# Editing a nanobody against an ArsR family regulator

The target was an ArsR family transcriptional regulator from Hyphomonadaceae, possibly a single domain of the protein. The site spanned helices, a stretch of strand and nearby loops, and the binder was a nanobody of 115 residues.

Target sequence: MNDEIASSAFAALGHPNRIRVLRMLVRAGPDGLTVTSLRERLGVPATTFAHHLKALAEAKLVIQDKRGRELYSTANYPLIRDLASFLMVECCVDSACPPQIMETEKNLS

Starting nanobody: QVQLQESGGGLVQAGGSLRLSCAVSGITDSESPMYWYRQAPGKQRELVAIIMWYGSLYYADSAKGRFTISRDNTKNTVYLQMDNLKPEDTAVYYCNAVDKSIRYWGQGTQVTVSS

A model of the two together, with the target as the first chain:
Amino acid sequence: MNDEIASSAFAALGHPNRIRVLRMLVRAGPDGLTVTSLRERLGVPATTFAHHLKALAEAKLVIQDKRGRELYSTANYPLIRDLASFLMVECCVDSACPPQIMETEKNLS
Amino acid sequence: QVQLQESGGGLVQAGGSLRLSCAVSGITDSESPMYWYRQAPGKQRELVAIIMWYGSLYYADSAKGRFTISRDNTKNTVYLQMDNLKPEDTAVYYCNAVDKSIRYWGQGTQVTVSS
Repeated sequence: MNDEIASSAFAALGHPNRIRVLRMLVRAGPDGLTVTSLRERLGVPATTFAHHLKALAEAKLVIQDKRGRELYSTANYPLIRDLASFLMVECCVDSACPPQIMETEKNLS
Repeated sequence: QVQLQESGGGLVQAGGSLRLSCAVSGITDSESPMYWYRQAPGKQRELVAIIMWYGSLYYADSAKGRFTISRDNTKNTVYLQMDNLKPEDTAVYYCNAVDKSIRYWGQGTQVTVSS
């Protein structure tokens, strides 16, 4: 994980609807959700939904898998875990770090 | 088109080893995670291992300490080294890759571990 990979992924999460879509996929687990189910749950116009999904997919946060005639979207769990860890790695290495910050890193792994 | 072809499966005694290979062609995105899955008869397909394009590795609990995923970028090949094999590891093993956000699957290779 480097700054360029992390920056691209976090930029894609810079919108409430993209956060909501990603969280719905994280909750759905490895089977994911159909594009239709995601759009219905988000409740925005179809073109708006398509832009959000495309941005997440281009940032590698969402992976699409064809199952028969349907296209399923799934969260890229390893990338999401690595992004969270990337922010917390080396917490306070240049200064004294409160114990609560160090405990947060353990809970993210 | 993205194409994946697994090889290296076969019959092996419990405690033995196998090395699976996945030859990959047609990937256009250098940021492509690679996966090994397996499916035993009558069971759901399950994740075995992941290698991210930035080098991070992930293993299912059933694989930790026994299996090693690796890649050789010069050969466009992903490997699964399987050691200390058990009858429970009997399954069809699939590699897959993601290219431009779309997941592609290989046809699979059979691994059979006799007791």

All structures and binding outcomes described here were computed by a predictive model, and none was measured. Residues are numbered sequentially along each chain, without an antibody numbering scheme.

At the start, the nanobody's CDR2 loop lay against the target's Ile5, Pro78, Leu79 and Asp82. CDR3 ran alongside the strand carrying Ile63 to Asp65, and CDR1 formed a salt bridge with the target's Lys60. Each candidate was compared with the parent sequence, meaning the best design up to that point.

## Methionine in place of Ile102

Methionine in place of Ile102, in CDR3, was predicted to be advantageous. Isoleucine had only grazed the target's Gln64, whereas methionine packed against both Gln64 and Leu71. Its longer, unbranched side chain probably reached a surface that isoleucine could not. The edit was carried forward.

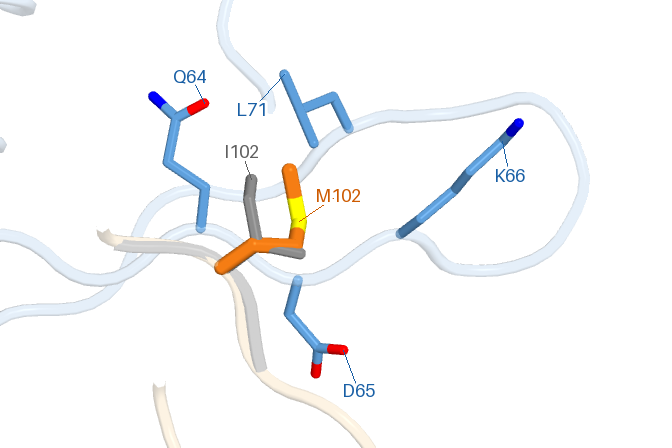
Methionine in place of Ile102 near the target's Gln64 and Leu71, with the old side chain gray, the new one orange and target residues blue. Here and below, any dashes link polar atoms that lie close in one sampled model; the text follows the consensus of the predictions, so the two can differ.

## Glutamate in place of Met52, leucine in place of Tyr58

Glutamate in place of Met52 and leucine in place of Tyr58, both in CDR2, together gave a predicted gain. Glutamate gave up methionine's packing on the target's Leu79, stayed against Pro78 and hydrogen-bonded to Asn76. Leucine also stayed on Pro78, without tyrosine's hydrogen bond to Asp82.

Elsewhere, the binder's Glu31 gained a backbone hydrogen bond to the target's Lys60, Pro33 settled on the target's Ile63, and Ser56 bonded to the target's Arg81. Neither edit could be credited alone, and both entered the parent sequence.

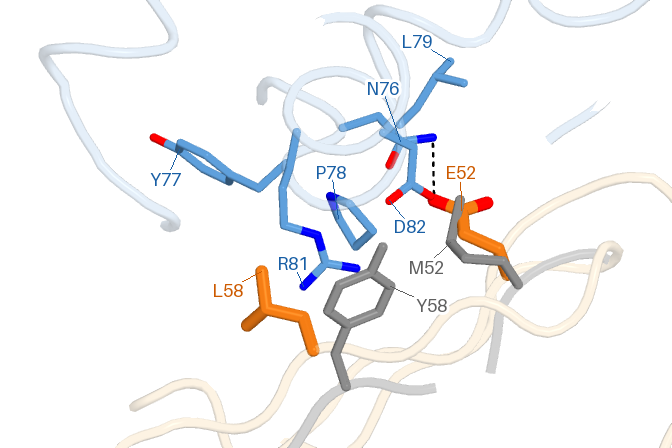
Glutamate in place of Met52 and leucine in place of Tyr58, near the target's Asn76, Pro78, Leu79 and Asp82.

## Histidine in place of Trp53 and of Met102

With histidine in place of both Trp53 and Met102, the candidate scored far below the parent sequence. The model could not place it with confidence. Trp53, in CDR2, had rested on the target's Ile5 and Lys60, and Met102 on Gln64 and Leu71. The more polar histidine may have been a poor substitute at either patch.

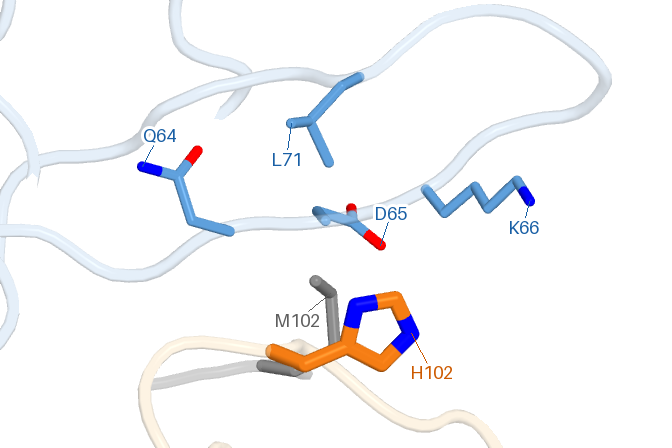
Histidine in place of Met102, laid onto the parent's pose near the target's Gln64 and Leu71.

## Histidine in place of Arg103

Histidine in place of Arg103, in CDR3, came out behind in the prediction. It kept arginine's packing on the target's Ile63 and Asp65, the backbone pairing with Gln64 and the hydrogen bond to Thr74.

The differences lay elsewhere. The binder's framework residues Arg45 and Leu47 gained contacts with the target's Asp65 and Pro30, respectively, while CDR1 lost its backbone bond to Lys60 and its packing on Ile63. That shift, or the removal of a positive charge beside Asp65, may have been the cost.

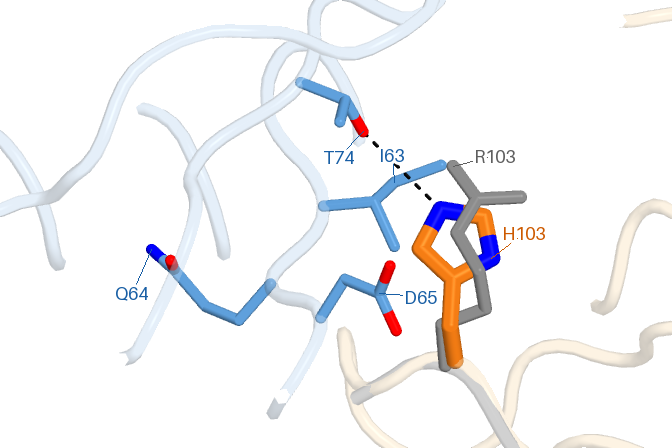
Histidine in place of Arg103, near the target's Ile63, Gln64, Asp65 and Thr74.

## Alanine in place of Glu52, glutamate in place of Tyr54

Alanine in place of Glu52, combined with glutamate in place of Tyr54, produced a large predicted loss. No reliable pose emerged. Tyr54, in CDR2, had covered the target's Met1, Ile5, Leu79 and Asp82, and hydrogen-bonded to Asp82. Glutamate would bring a negative charge to this largely oily patch, next to an aspartate, while alanine could not reproduce Glu52's bond to the target's Asn76.

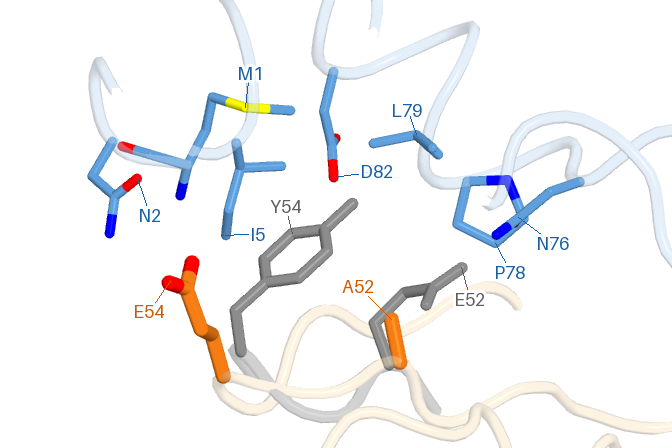
Glutamate in place of Tyr54 and alanine in place of Glu52, laid onto the parent's pose near the target's Ile5, Asn76, Leu79 and Asp82.

## Phenylalanine in place of Pro33

Phenylalanine in place of Pro33, in CDR1, was inferior by the score. Proline had packed on the target's Ile63, and the larger ring reached Lys60 and Asn76 as well. However, the binder's Glu31 exchanged its backbone hydrogen bond to Lys60 for simple packing. The added bulk, or the loss of proline's rigidity, may have displaced the loop.

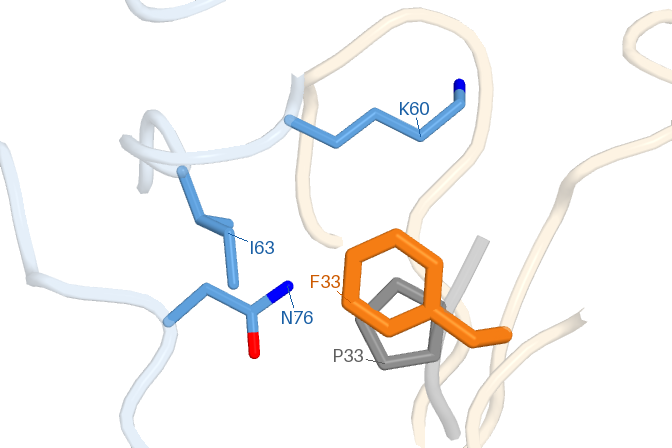
Phenylalanine in place of Pro33, near the target's Lys60, Ile63 and Asn76.

## Tyrosine in place of Leu58, leucine in place of Met102

Tyrosine in place of Leu58 and leucine in place of Met102 came out far behind in the prediction. The restored tyrosine packed on the target's Pro78, as Leu58 had, but did not recover its earlier bond to Asp82. Leu102 touched the target's Gln64 without reaching Leu71, and the binder's Pro33 left Ile63. This fitted the idea that methionine's reach mattered, although the edits were not separated.

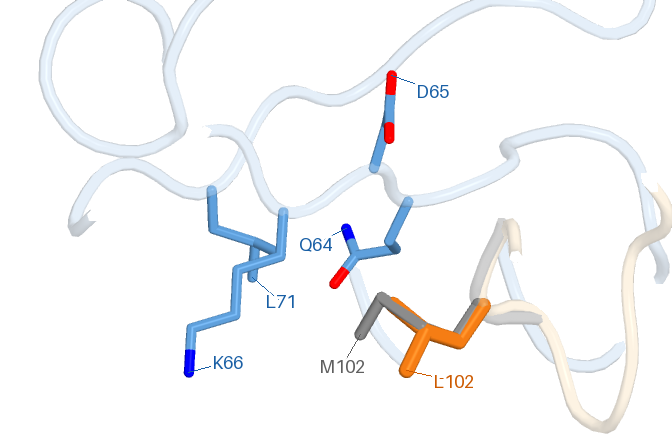
Leucine in place of Met102, near the target's Gln64 and Leu71.

## Valine in place of Tyr54 and of Ser56

Valine in place of both Tyr54 and Ser56 was predicted to be severely damaging. The binder's placement became uncertain. Ser56, in CDR2, had hydrogen-bonded to the target's Arg81 and Asp82, and Tyr54 to Asp82. Valine has no hydroxyl for either role, and it was probably too short to cover tyrosine's patch.

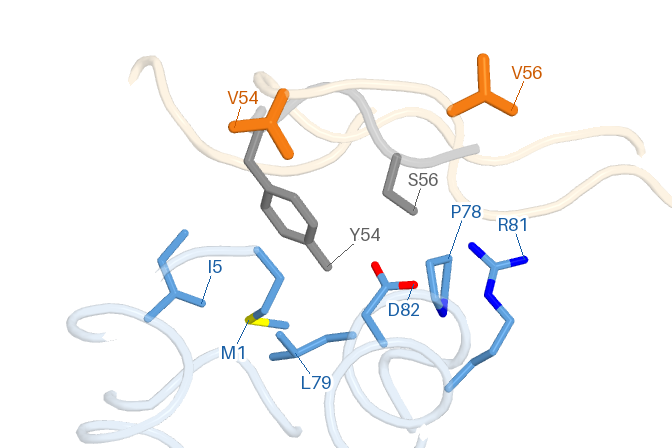
Valine in place of Tyr54 and Ser56, laid onto the parent's pose near the target's Ile5, Leu79, Arg81 and Asp82.

## Methionine in place of Ser32, alanine in place of Tyr54

The candidate with methionine in place of Ser32 and alanine in place of Tyr54 scored far below its parent. It too lacked a dependable pose. Ser32, in CDR1, had only brushed the target's Lys60, whereas Tyr54 had packed broadly. Removing the aromatic ring was the likelier cause, though every replacement of Tyr54 had come with a second edit.

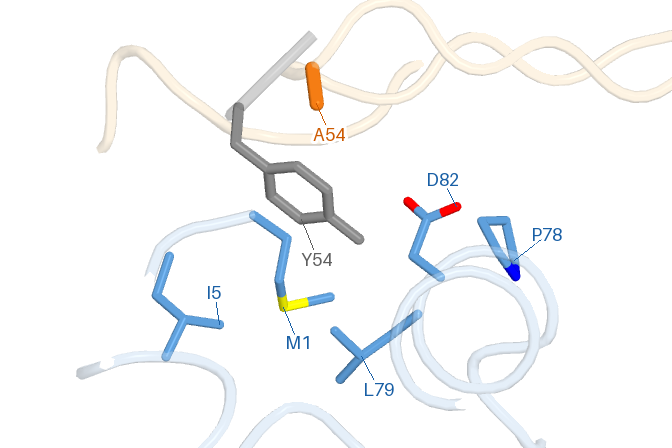
Alanine in place of Tyr54, near the target's Met1, Ile5, Leu79 and Asp82.

## Lysine in place of Ser56, isoleucine in place of Val98

A large predicted loss followed from lysine in place of Ser56 with isoleucine in place of Val98. The model settled on no trustworthy arrangement. Lysine might pair with the target's Asp82, but it would also put a long, positive side chain beside Arg81, where a small hydroxyl had served both. In CDR3, isoleucine may have crowded the target's Ile63, on which valine had rested.

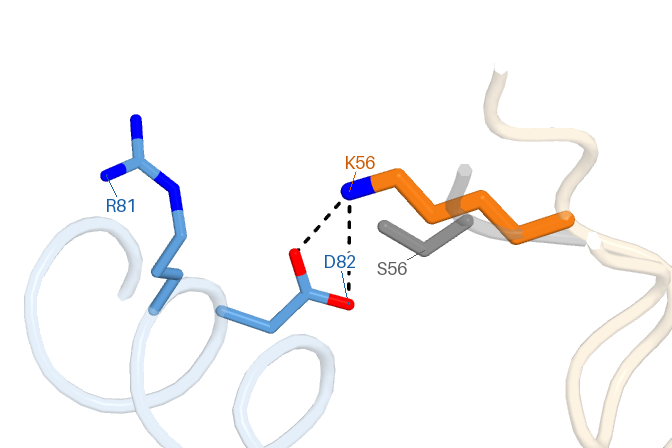
Lysine in place of Ser56, near the target's Arg81 and Asp82.

## Threonine in place of Leu57

Threonine in place of Leu57, in CDR2, came out ahead in the prediction. Both residues hydrogen-bonded to the target's Arg81 through their backbone, and the binder's Arg103 lost its packing on the target's Ile63, so the contacts did not explain the gain. Threonine favors extended backbones and may have steadied this segment. It joined the parent sequence.

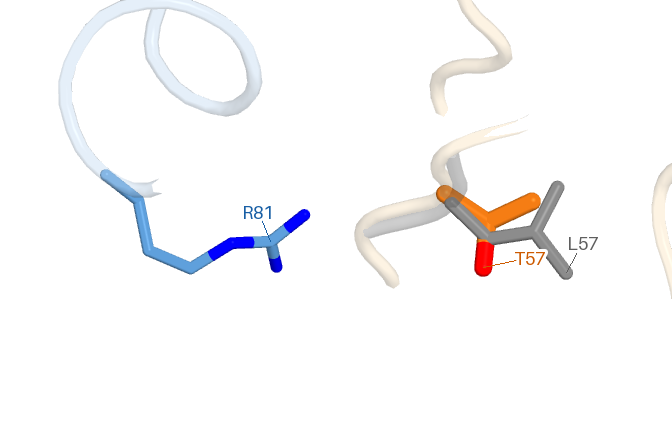
Threonine in place of Leu57, near the target's Arg81.

## Phenylalanine in place of Pro33, with Thr57 present

On the updated parent sequence, phenylalanine in place of Pro33 was far inferior by the score. The ring again spread from the target's Ile63 to Lys60 and Asn76, and the binder's Glu31 again traded its backbone bond for packing. Arg103 regained the target's Ile63, but broader contact still did not make a better design.

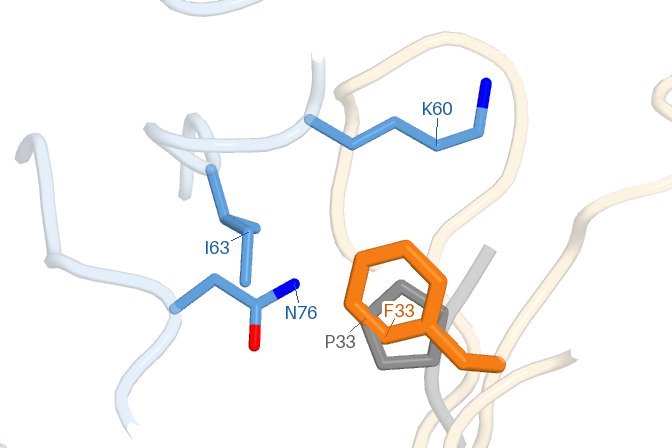
Phenylalanine in place of Pro33, beside the target's Lys60, Ile63 and Asn76.

## Tyrosine in place of Glu52

Tyrosine in place of Glu52 was predicted to be highly damaging. This single edit left the model unsure of the pose. Glutamate had bonded to the target's Asn76 while lying against Pro78. Since methionine had also been accommodated here, the space may have suited a slender, flexible chain better than a rigid ring.

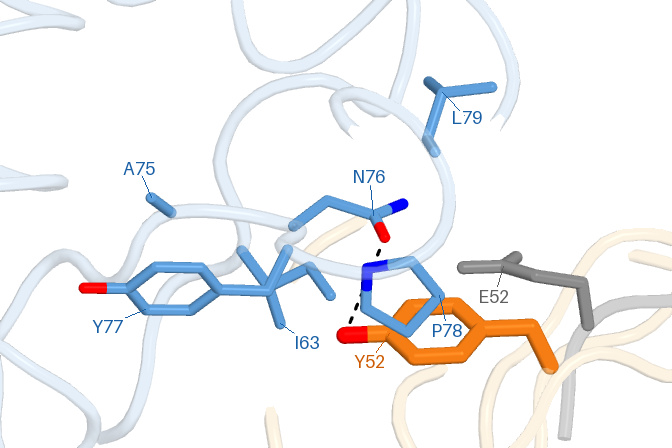
Tyrosine in place of Glu52, near the target's Asn76, Pro78 and Leu79.

## Lysine in place of Glu31, phenylalanine in place of Pro33

Lysine in place of Glu31, paired with phenylalanine in place of Pro33, scored far below the parent sequence. Lys31 packed on the target's Lys60 without the backbone bond that glutamate had made. Phenylalanine again touched the target's Lys60, Ile63 and Asn76, and Arg103 returned to Ile63. The pattern resembled that of phenylalanine alone.

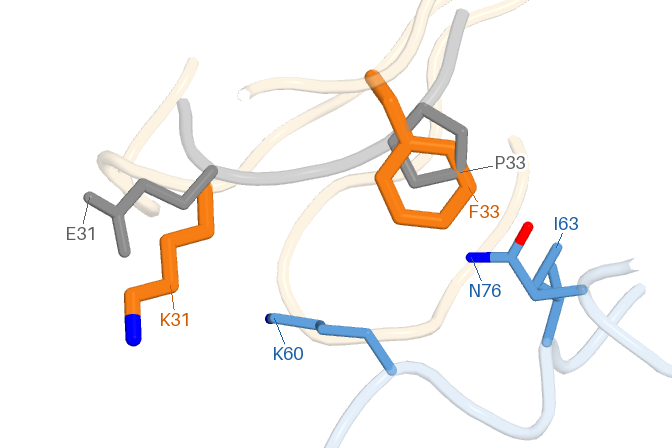
Phenylalanine in place of Pro33 and lysine in place of Glu31, near the target's Lys60, Ile63 and Asn76.

## Lysine in place of Glu31

By itself, lysine in place of Glu31 was predicted to be tolerated, scoring about level with the parent. The bond to the target's Lys60 survived the charge reversal, presumably because it ran through the binder's backbone. This pointed to phenylalanine as the source of the preceding loss. The parent sequence kept glutamate.

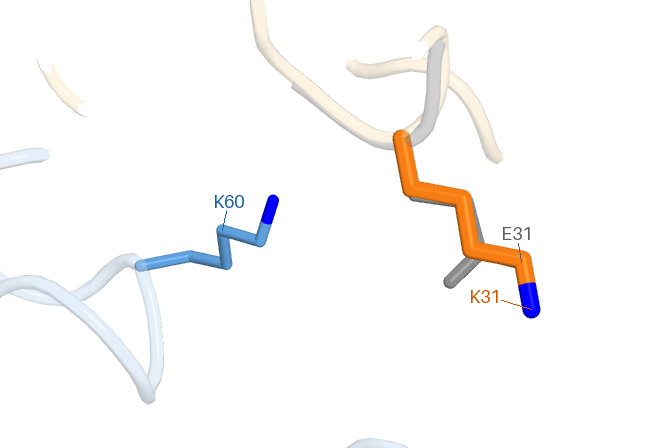
Lysine in place of Glu31, near the target's Lys60.

## Asparagine in place of Met34, glutamate in place of Tyr35

Asparagine in place of Met34 and glutamate in place of Tyr35, both in CDR1, were together superior by the score. Methionine had made no lasting target contact, tyrosine had only skimmed the target's Ile63, and neither replacement touched the target consistently. The binder's Arg103 regained Ile63, while Ser101 stopped packing on the target's Ala57. These small shifts left the gain unexplained. Both edits were carried forward.

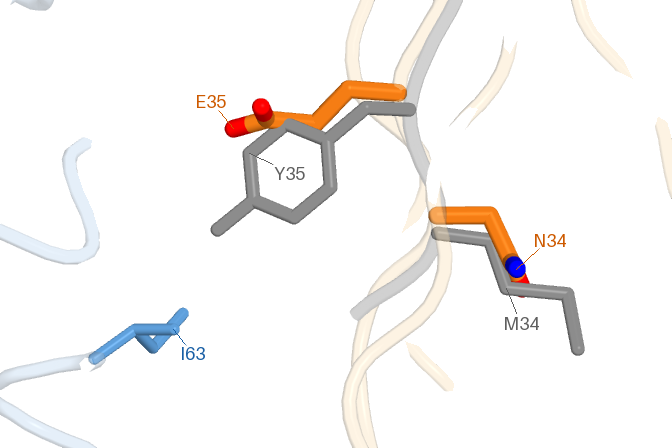
Glutamate in place of Tyr35 and asparagine in place of Met34, shown with the target's Ile63.

## Proline in place of Thr57, glycine in place of Ser101

Proline in place of Thr57 with glycine in place of Ser101 brought a large predicted loss. Proline kept the backbone bond to the target's Arg81, but the neighboring Leu58 came off the target's Tyr77. In CDR3, glycine preserved the backbone pairing with the target's Gln64 but lost serine's bond to the backbone of Ala57. A constrained CDR2, a looser CDR3 or both may have been responsible.

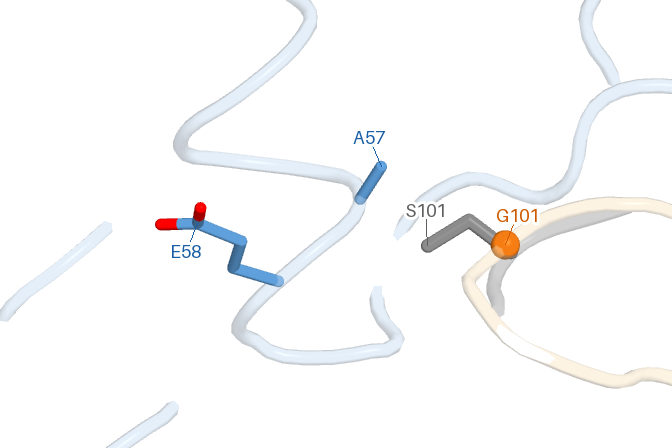
Glycine in place of Ser101, near the target's Ala57 and Glu58.

## The final design

The best design carried Asn34, Glu35, Glu52, Thr57, Leu58 and Met102. It scored far above the starting nanobody, and its interface was predicted with confidence.

Final nanobody: QVQLQESGGGLVQAGGSLRLSCAVSGITDSESPNEWYRQAPGKQRELVAIIEWYGSTLYADSAKGRFTISRDNTKNTVYLQMDNLKPEDTAVYYCNAVDKSMRYWGQGTQVTVSS

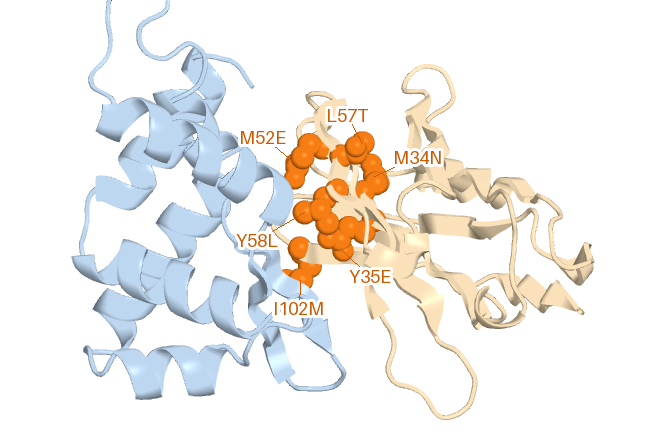
The final complex, with the target pale blue, the binder pale orange and side chains that differ from the start as orange spheres.

## What this target wants from a binder

In CDR2, the predictions favored aromatic residues at positions 53 and 54 over the patch around the target's Ile5, with Tyr54 also bonding to Asp82. They favored a small hydroxyl at 56 beside the target's Arg81 and Asp82, and threonine at 57. Glutamate at 52 and leucine at 58 were favored as a pair, lying on the target's Pro78 with the glutamate bonded to Asn76.

In CDR3, the favored arrangement paired the backbone of Ser101 and Arg103 with the target's Gln64, with Val98 resting on Ile63. It kept serine's hydroxyl for the target's Ala57, a long, flexible hydrophobic chain at 102 to reach Leu71, and arginine beside Asp65. In CDR1, it kept Asp29's salt bridge and position 31's backbone bond to the target's Lys60, with compact proline at 33. Position 31 accepted either charge, and the polar pair at 34 and 35 was favored for unclear reasons.

The clearest things to avoid, according to the predictions, were an aromatic ring at 33 or 52 and histidine at 103. Candidates that replaced Trp53, Tyr54, Ser56, Ser101 or Met102 also scored poorly, though always alongside another edit.